Designing an antibody against an AsnC/Lrp ligand binding domain

The target is a transcription regulator AsnC/Lrp ligand binding domain-containing protein from Nitrosopumilales, possibly one domain of it: MLAYILLNCMPSQEKNIIDDLNKIPEVIEVNGIMGKYDIIVKITGDLPDEIDLAVRKIRSINGVTSSYTMTAIYGQGGSIDKK

The starting antibody Fv, numbered sequentially along VH and along VL: VH: EVQLQESGPSLVKPSQTLSLTCSVTGDSFGNDYWSWIRKFPGNKLEYMGYISQFGSTYYHPSLKSRISITRDTSKNQYYLQLNSVTTEDTATYYCASENDLVWGAGTTVTVSS VL: DIVLTQSPATLSVTPGDSVSLSCRASQSVGHGLHWYQQKSHESPRLLIKYANQRESGIPSRFSGSGSGTDFTLSINSVETEDFGMYFCQQDLTPPLTFGGGTKLEIK

Modelled complex:
Amino acid sequence: MLAYILLNCMPSQEKNIIDDLNKIPEVIEVNGIMGKYDIIVKITGDLPDEIDLAVRKIRSINGVTSSYTMTAIYGQGGSIDKK
Amino acid sequence: EVQLQESGPSLVKPSQTLSLTCSVTGDSFGNDYWSWIRKFPGNKLEYMGYISQFGSTYYHPSLKSRISITRDTSKNQYYLQLNSVTTEDTATYYCASENDLVWGAGTTVTVSS
Amino acid sequence: DIVLTQSPATLSVTPGDSVSLSCRASQSVGHGLHWYQQKSHESPRLLIKYANQRESGIPSRFSGSGSGTDFTLSINSVETEDFGMYFCQQDLTPPLTFGGGTKLEIK
């Protein structure tokens, strides 16, 4: 099960937040991005409860000011459908 | 901006099921954790549970045997059912967005014969 | 369940005083702690999210500090509109829990 999280951060905190994100087991990709959000995070878990707890951990990282979580949709031919 | 509004009966008899609706506006598509919280006489707050953006639910252990939280995403509505109510379930019930940390106006439910 | 203990239960002050309200968690909640104000017959109003982030529209006299288990809401120069109930909430670990509240009242 995959989800994507967009984060905004306090100024100059992106590197520290990315370091903290990389310590979370459910986090499999982290990138800084340009635009309305500062960071995009890809998370994985076997159960919805694991995703929910990871989202709560990510939202509580010092310097994260907002987040938006999106669930992945299977069966549309995206990369998540490829093995 | 998201706005939440509770609706349902203000009076329920003991042993009946309390059913409440939360209507969400101002959020046309948002993924969130939608929770129910109640405030007892005496101002004590109790978190009852949530339904997540994935459709998963969490219920407070003390309520797990008689609570149900469901959603209808096509109507932007979330629902609380609390079975077998007693006078101890008399409270003001709030729905809330956990992502935006916004609460509804609250609806007072009295359980009385 | 993570127990949040607020102190004092009641704080009587004169407008212009500065006050600090305490919230202590029974185990670490990291920065996942929020402060609300609730006046009679109103829904809770978010003041501070994630320990130290003042919500948009909240006067700068409100500030939050702390992490882990010990948290403080500070109000510099209390105004008459600030009297009411204040409570903390954690959302790191379900079930989400609330403090018992601090009543801020006029001396």

Every structure here is predicted, and every verdict on binding comes from scoring those predicted interfaces, not from measurement.

Round 1 makes the replacement VH F29E in CDR-H1, where Phe29 has no consistent contact with the target. The design is level with the start by the score. The glutamate only grazes target Tyr68, probably too lightly to matter, and the start remains the running best.

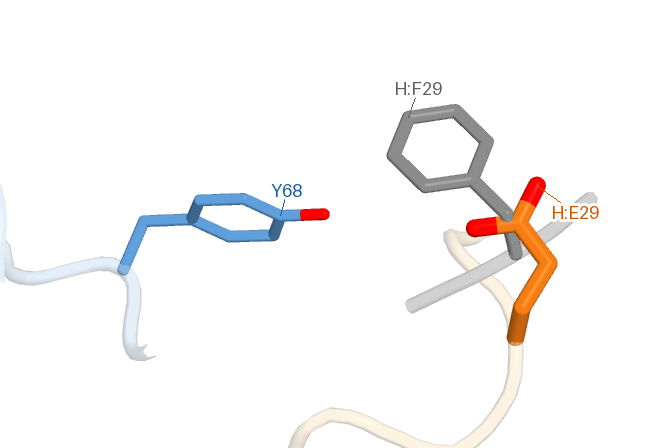
VH F29E near target Tyr68, with the old side chain in gray, the new one in orange and target residues in blue. These views use one predicted model apiece and draw its polar contacts as dashes; only those that persist from model to model count as bonds in the text.

Round 2 combines VH Q53D, VH S56K and VL L92G. In CDR-H2, Gln53 rests on target Thr69 and Thr71, while Ser56 touches target Pro48 and hydrogen-bonds to target Asp52. Leu92, in CDR-L3, brushes target Arg56, Lys57 and Ser60. The result is expected to be a much weaker binder and is dropped. No reliable complex emerges, so the cause is unclear, though lysine may be too long for the serine's place.

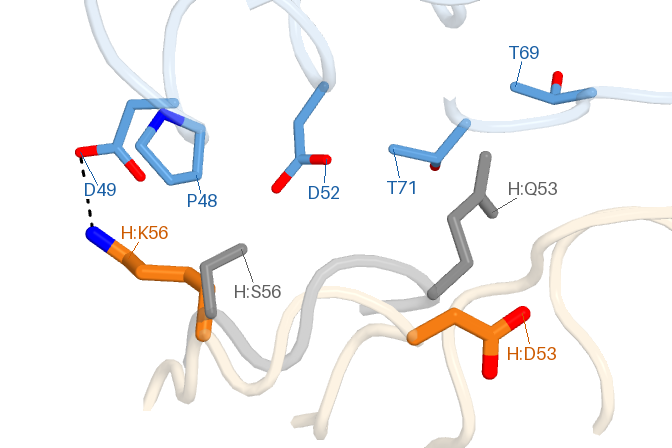
VH S56K and VH Q53D with target Pro48, Asp49, Asp52, Thr69 and Thr71.

Round 3 pairs VL D91I with VL L92G. The backbone of Asp91 hydrogen-bonds to target Arg56, beside the light contacts of Leu92. By the score, this design is far inferior. Both new residues only skim the target, and the hydrogen bonds from VH Ser56 and VL Gln53 vanish too, despite new CDR-H3 bonds to target Arg59. Removing an acid near two arginines and loosening the loop with glycine could each contribute.

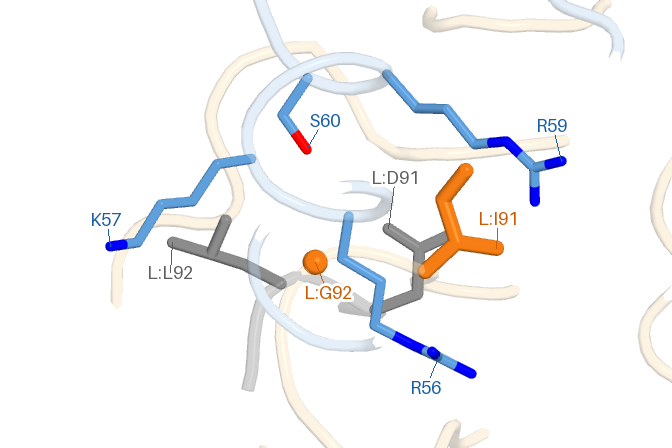
VL D91I and VL L92G with target Arg56, Lys57, Arg59 and Ser60.

Round 4 tries VH Y50V and VL N52H. Tyr50, in CDR-H2, lies against target Asp52 and hydrogen-bonds to it; Asn52, in CDR-L2, just reaches target Asn62. A much weaker binder is expected. Valine loses Asp52 and hardly meets target Arg56, while histidine stays as marginal as the asparagine was. The missing ring is the likelier cause, although the two replacements are not separated.

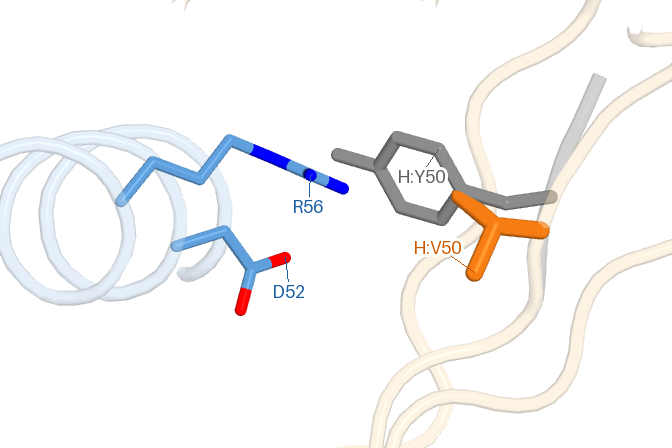
VH Y50V with target Asp52 and Arg56.

In round 5, VH S56M replaces the serine that meets target Pro48 and Asp52, and VL G32T replaces a CDR-L1 glycine in faint contact with target Ser60. The design proves far inferior by the score, and its placement on the target is uncertain. Both replacements add bulk at the interface, so crowding is plausible at either site.

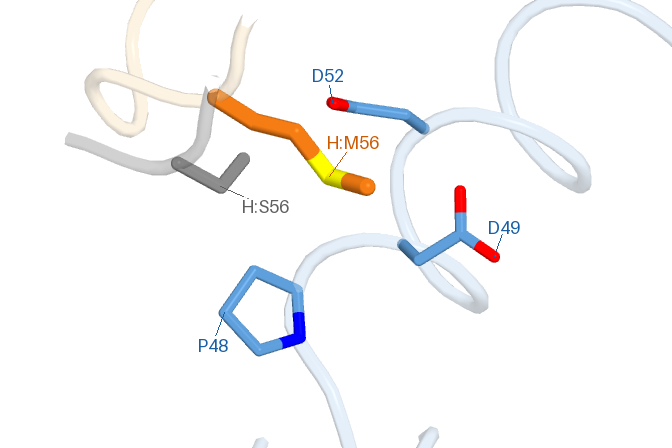
VH S56M with target Pro48, Asp49 and Asp52.

Round 6 returns to VH Tyr50, a partner of target Asp52, with Y50W alone. Expected binding is about unchanged, and the replacement is not kept. Tryptophan gives up Asp52 and leans on target Arg56, whose contact with VL Pro94 passes to VL Leu96. Read alongside the valine, this suggests that a large aromatic side chain matters more here than the tyrosine's hydrogen bond.

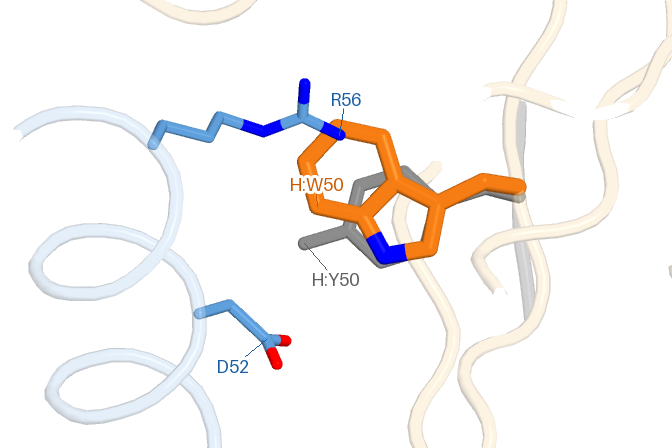
VH Y50W with target Asp52 and Arg56.

Round 7 introduces VL H31Y and VL E55H. His31, in CDR-L1, sits against target Asn62, whereas Glu55, in CDR-L2, has no lasting target contact. The design is expected to be a stronger binder and becomes the running best, carrying both replacements forward. Tyr31 still rests on Asn62, and His55 stays clear of the target. The larger ring may cover the asparagine better, but the contacts do not settle which replacement helps.

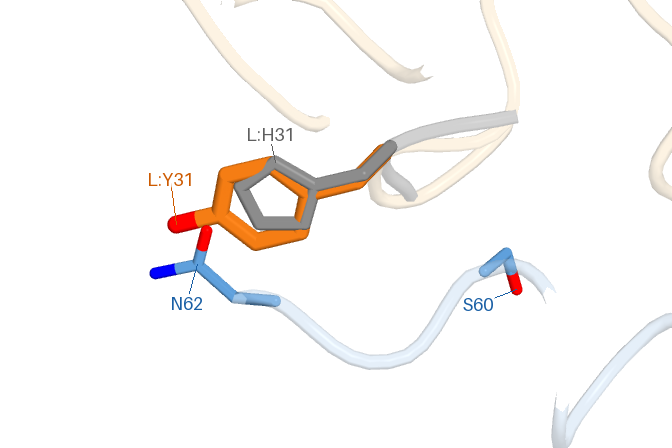
VL H31Y with target Ser60 and Asn62.

Round 8 brings VH S52R, VH N99S and VL L92I. In the running best, Ser52 in CDR-H2 grazes target Asp52, Asn99 in CDR-H3 hydrogen-bonds to the backbone and side chain of target Ser67, and Leu92 presses on target Lys57. The combination is far inferior by the score. Arg52 does form a salt bridge with Asp52, but VH Ser56 loses its bond to that acid. Ser99 bonds to target Arg59 instead of Ser67, Ile92 makes only glancing contacts, and VL Pro94 leaves target Leu53. One new salt bridge apparently cannot pay for so much disturbance.

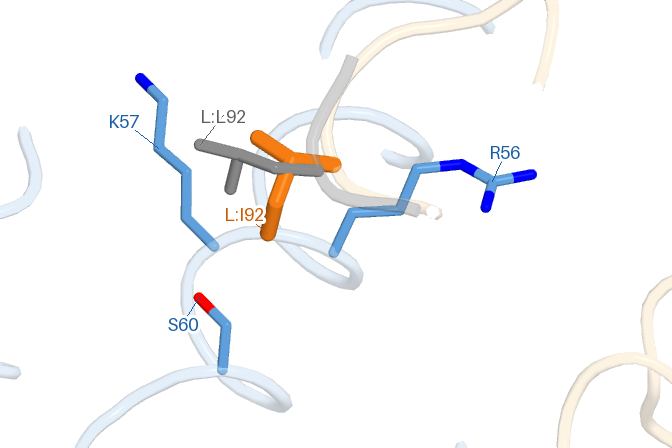
VL L92I with target Arg56, Lys57 and Ser60.

Round 9 tests VH S52T, VL Y31W and VL D91Y. Ser52 lightly touches target Asp52, Tyr31 covers target Asn62, and Asp91 now has a salt bridge to target Arg59 as well as its backbone bond to target Arg56. This design is expected to be a much weaker binder. With no dependable pose, blame is hard to assign, but tyrosine cannot supply that salt bridge, and all three side chains grow.

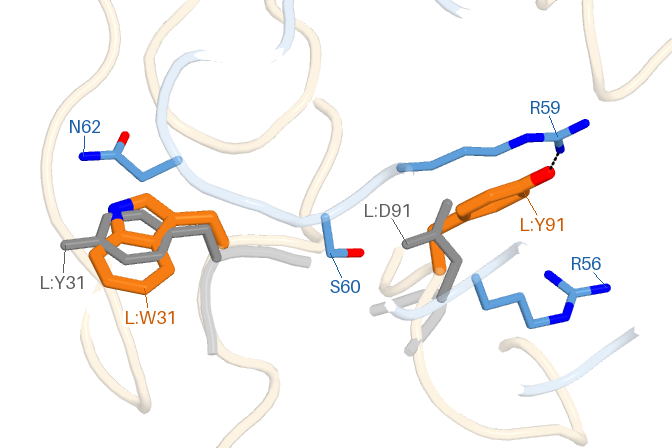
VL Y31W and VL D91Y with target Arg56, Arg59, Ser60 and Asn62.

Round 10 makes VH Y33V, VL L92A and VL P94G. Tyr33, in CDR-H1, hydrogen-bonds to target Asp52 and lies against it and target Val55. Leu92 meets target Lys57, and Pro94 meets target Leu53 and Arg56. The score rates the design far inferior, and the prediction finds no convincing complex. Each replacement shrinks a side chain that faces the same target helix, which probably strips away too much contact.

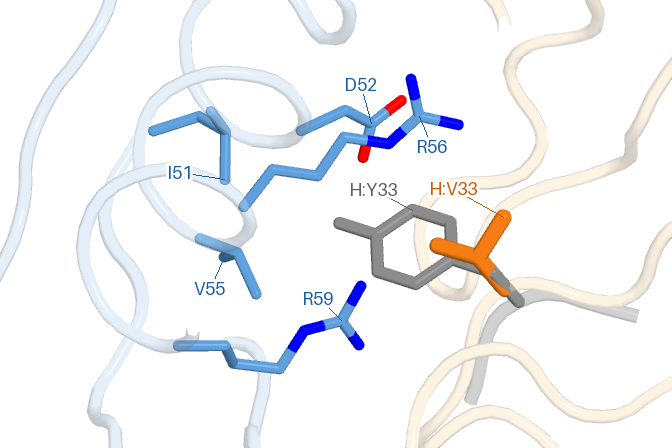
VH Y33V with target Ile51, Asp52, Val55, Arg56 and Arg59.

Round 11 joins VH S56K, VH E98W and VH N99E. Ser56 hydrogen-bonds to target Asp52; in CDR-H3, Glu98 forms a salt bridge with target Arg56 and Asn99 bonds to target Ser67. Again a much weaker binder is expected, with no trustworthy pose. Trading the glutamate for a bulky neutral ring is a reasonable suspect, though all three polar attachments change at once.

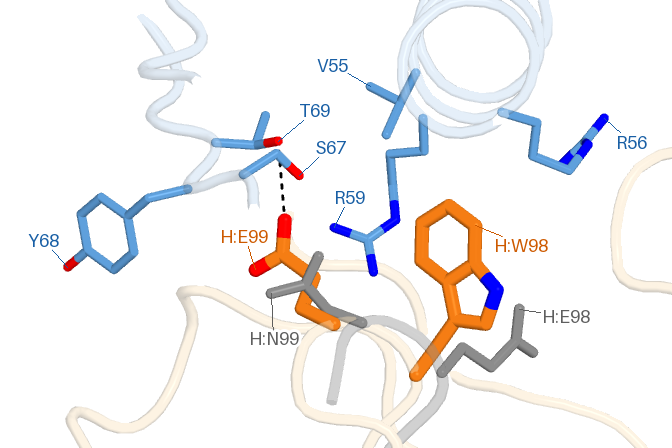
VH N99E and VH E98W with target Val55, Arg56, Arg59, Ser67, Tyr68 and Thr69.

Round 12 makes one replacement, VL G30S, at a CDR-L1 glycine with no regular target contact. The design is superior by the score and takes over as the running best. Ser30 hydrogen-bonds to the backbone of target Ser60. The gain belongs to this replacement, probably because a small polar side chain adds a bond without crowding its neighbors.

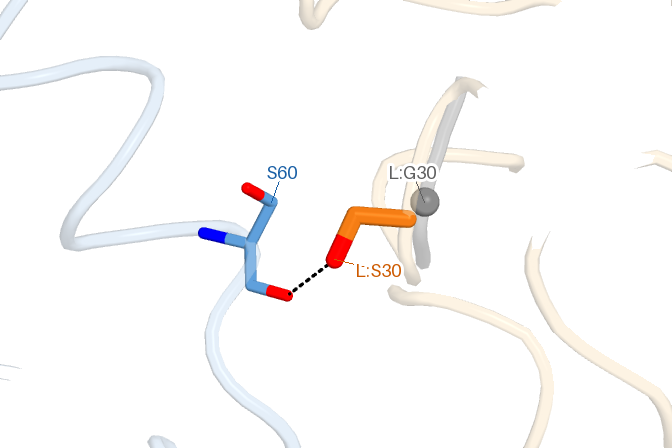
VL G30S with target Ser60.

Round 13 combines VH Q53P, VL T93Y and VL L96D. Gln53 rests on target Thr69. In CDR-L3, Thr93 has no stable contact, and Leu96 only brushes target Arg56. The result is expected to be a stronger binder, and all three enter the running best. Asp96 forms a salt bridge with Arg56, Tyr93 takes over target Leu53 from VL Pro94, and Pro53 just skims target Thr69 and Thr71. Elsewhere, VH Tyr47 hydrogen-bonds to Arg56, VH Glu98 adds a salt bridge to target Arg59, and VH Phe54 reaches target Met1, although VL Ser30 loses its hydrogen bond. Better pairing of the arginines is an attractive explanation, but no single replacement can claim the credit.

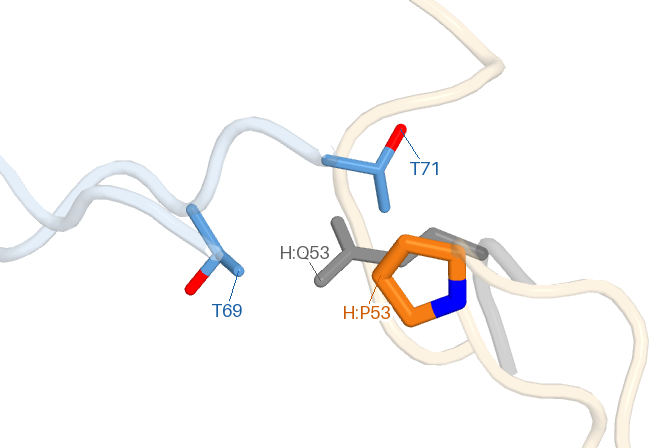
VH Q53P with target Thr69 and Thr71.

Round 14 tries VH N31L in CDR-H1, where Asn31 hydrogen-bonds to target Tyr68 and lies against it and target Thr69. By the score the design is about equal, so the running best stands. Leucine settles on target Met70 instead, and this hydrophobic contact seems to make up for the polar one.

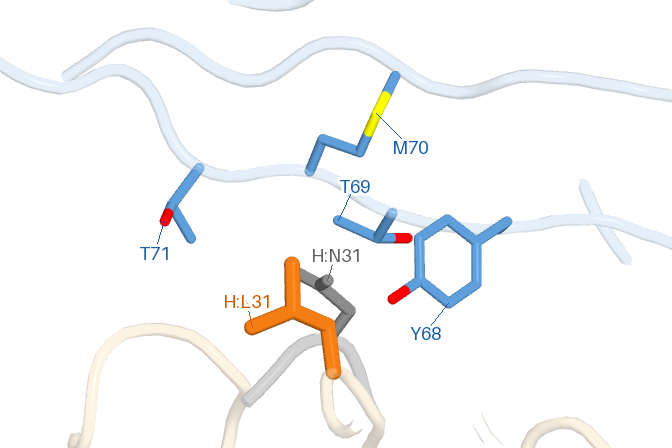
VH N31L with target Tyr68, Thr69, Met70 and Thr71.

Round 15 makes VL Y50I in CDR-L2, where Tyr50 lies across target Arg59 and Ser60. The design is expected to bind about as well as the running best and is not adopted. Isoleucine only grazes those residues and target Ile61 and Val64. VH Pro53 moves onto target Thr69, while VH Asn31 lets go of target Tyr68. The contacts do not explain why these losses cost so little.

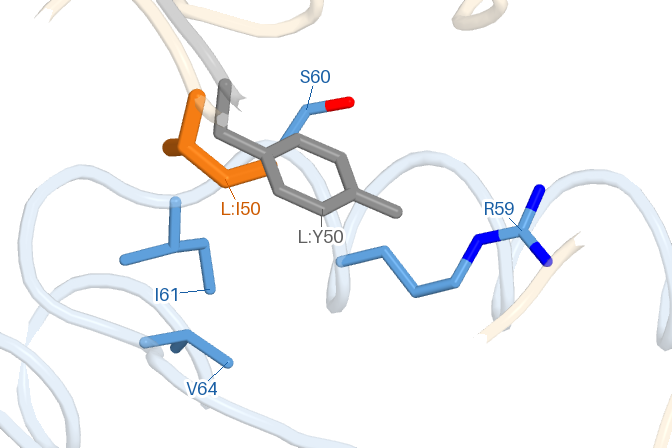
VL Y50I with target Arg59, Ser60, Ile61 and Val64.

The best design overall comes from round 13 and carries VH Q53P with VL G30S, H31Y, E55H, T93Y and L96D. It has a confidently predicted interface and is expected to be a much stronger binder than the start.

Its sequence is: VH: EVQLQESGPSLVKPSQTLSLTCSVTGDSFGNDYWSWIRKFPGNKLEYMGYISPFGSTYYHPSLKSRISITRDTSKNQYYLQLNSVTTEDTATYYCASENDLVWGAGTTVTVSS VL: DIVLTQSPATLSVTPGDSVSLSCRASQSVSYGLHWYQQKSHESPRLLIKYANQRHSGIPSRFSGSGSGTDFTLSINSVETEDFGMYFCQQDLYPPDTFGGGTKLEIK

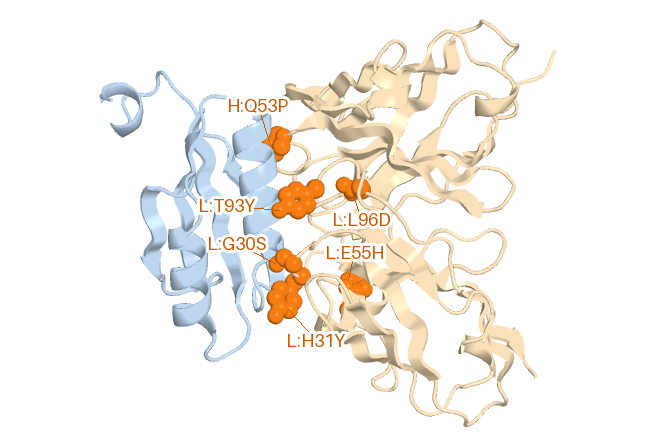
The whole final complex, with the target in pale blue, the binder in pale orange and side chains that differ from the start as orange spheres.

The predictions favor a binder that matches the charges along the target helix bearing Asp52, Arg56 and Arg59. Acids at VH 98 and VL 96 face the arginines, supported by hydrogen bonds from VH Tyr47, VH Asn99 and the backbone of VL Asp91. Target Asp52 is met by VH Tyr33 and VH Tyr50, and tryptophan is tolerated at the latter position.

Around this center, the favored design uses rings to cover the surface: VH Phe54 on target Ala3, Ile51, Thr71 and their neighbors, VL Tyr93 on target Leu53, and VL Tyr31 on target Asn62. VL Lys49 and VL Gln53 hydrogen-bond to the target backbone at Thr65 and Val64. Serine is preferred to glycine at VL 30, while VH 29, VH 31 and VL 50 each accept a quite different side chain.

The predictions argue against enlarging VH Ser52 or Ser56, shrinking VH Tyr33 or Tyr50, removing the acids at VH 98 or VL 91, and replacing VL Leu92. All these warnings come from combined replacements, so each marks a risk whose individual cost is unknown.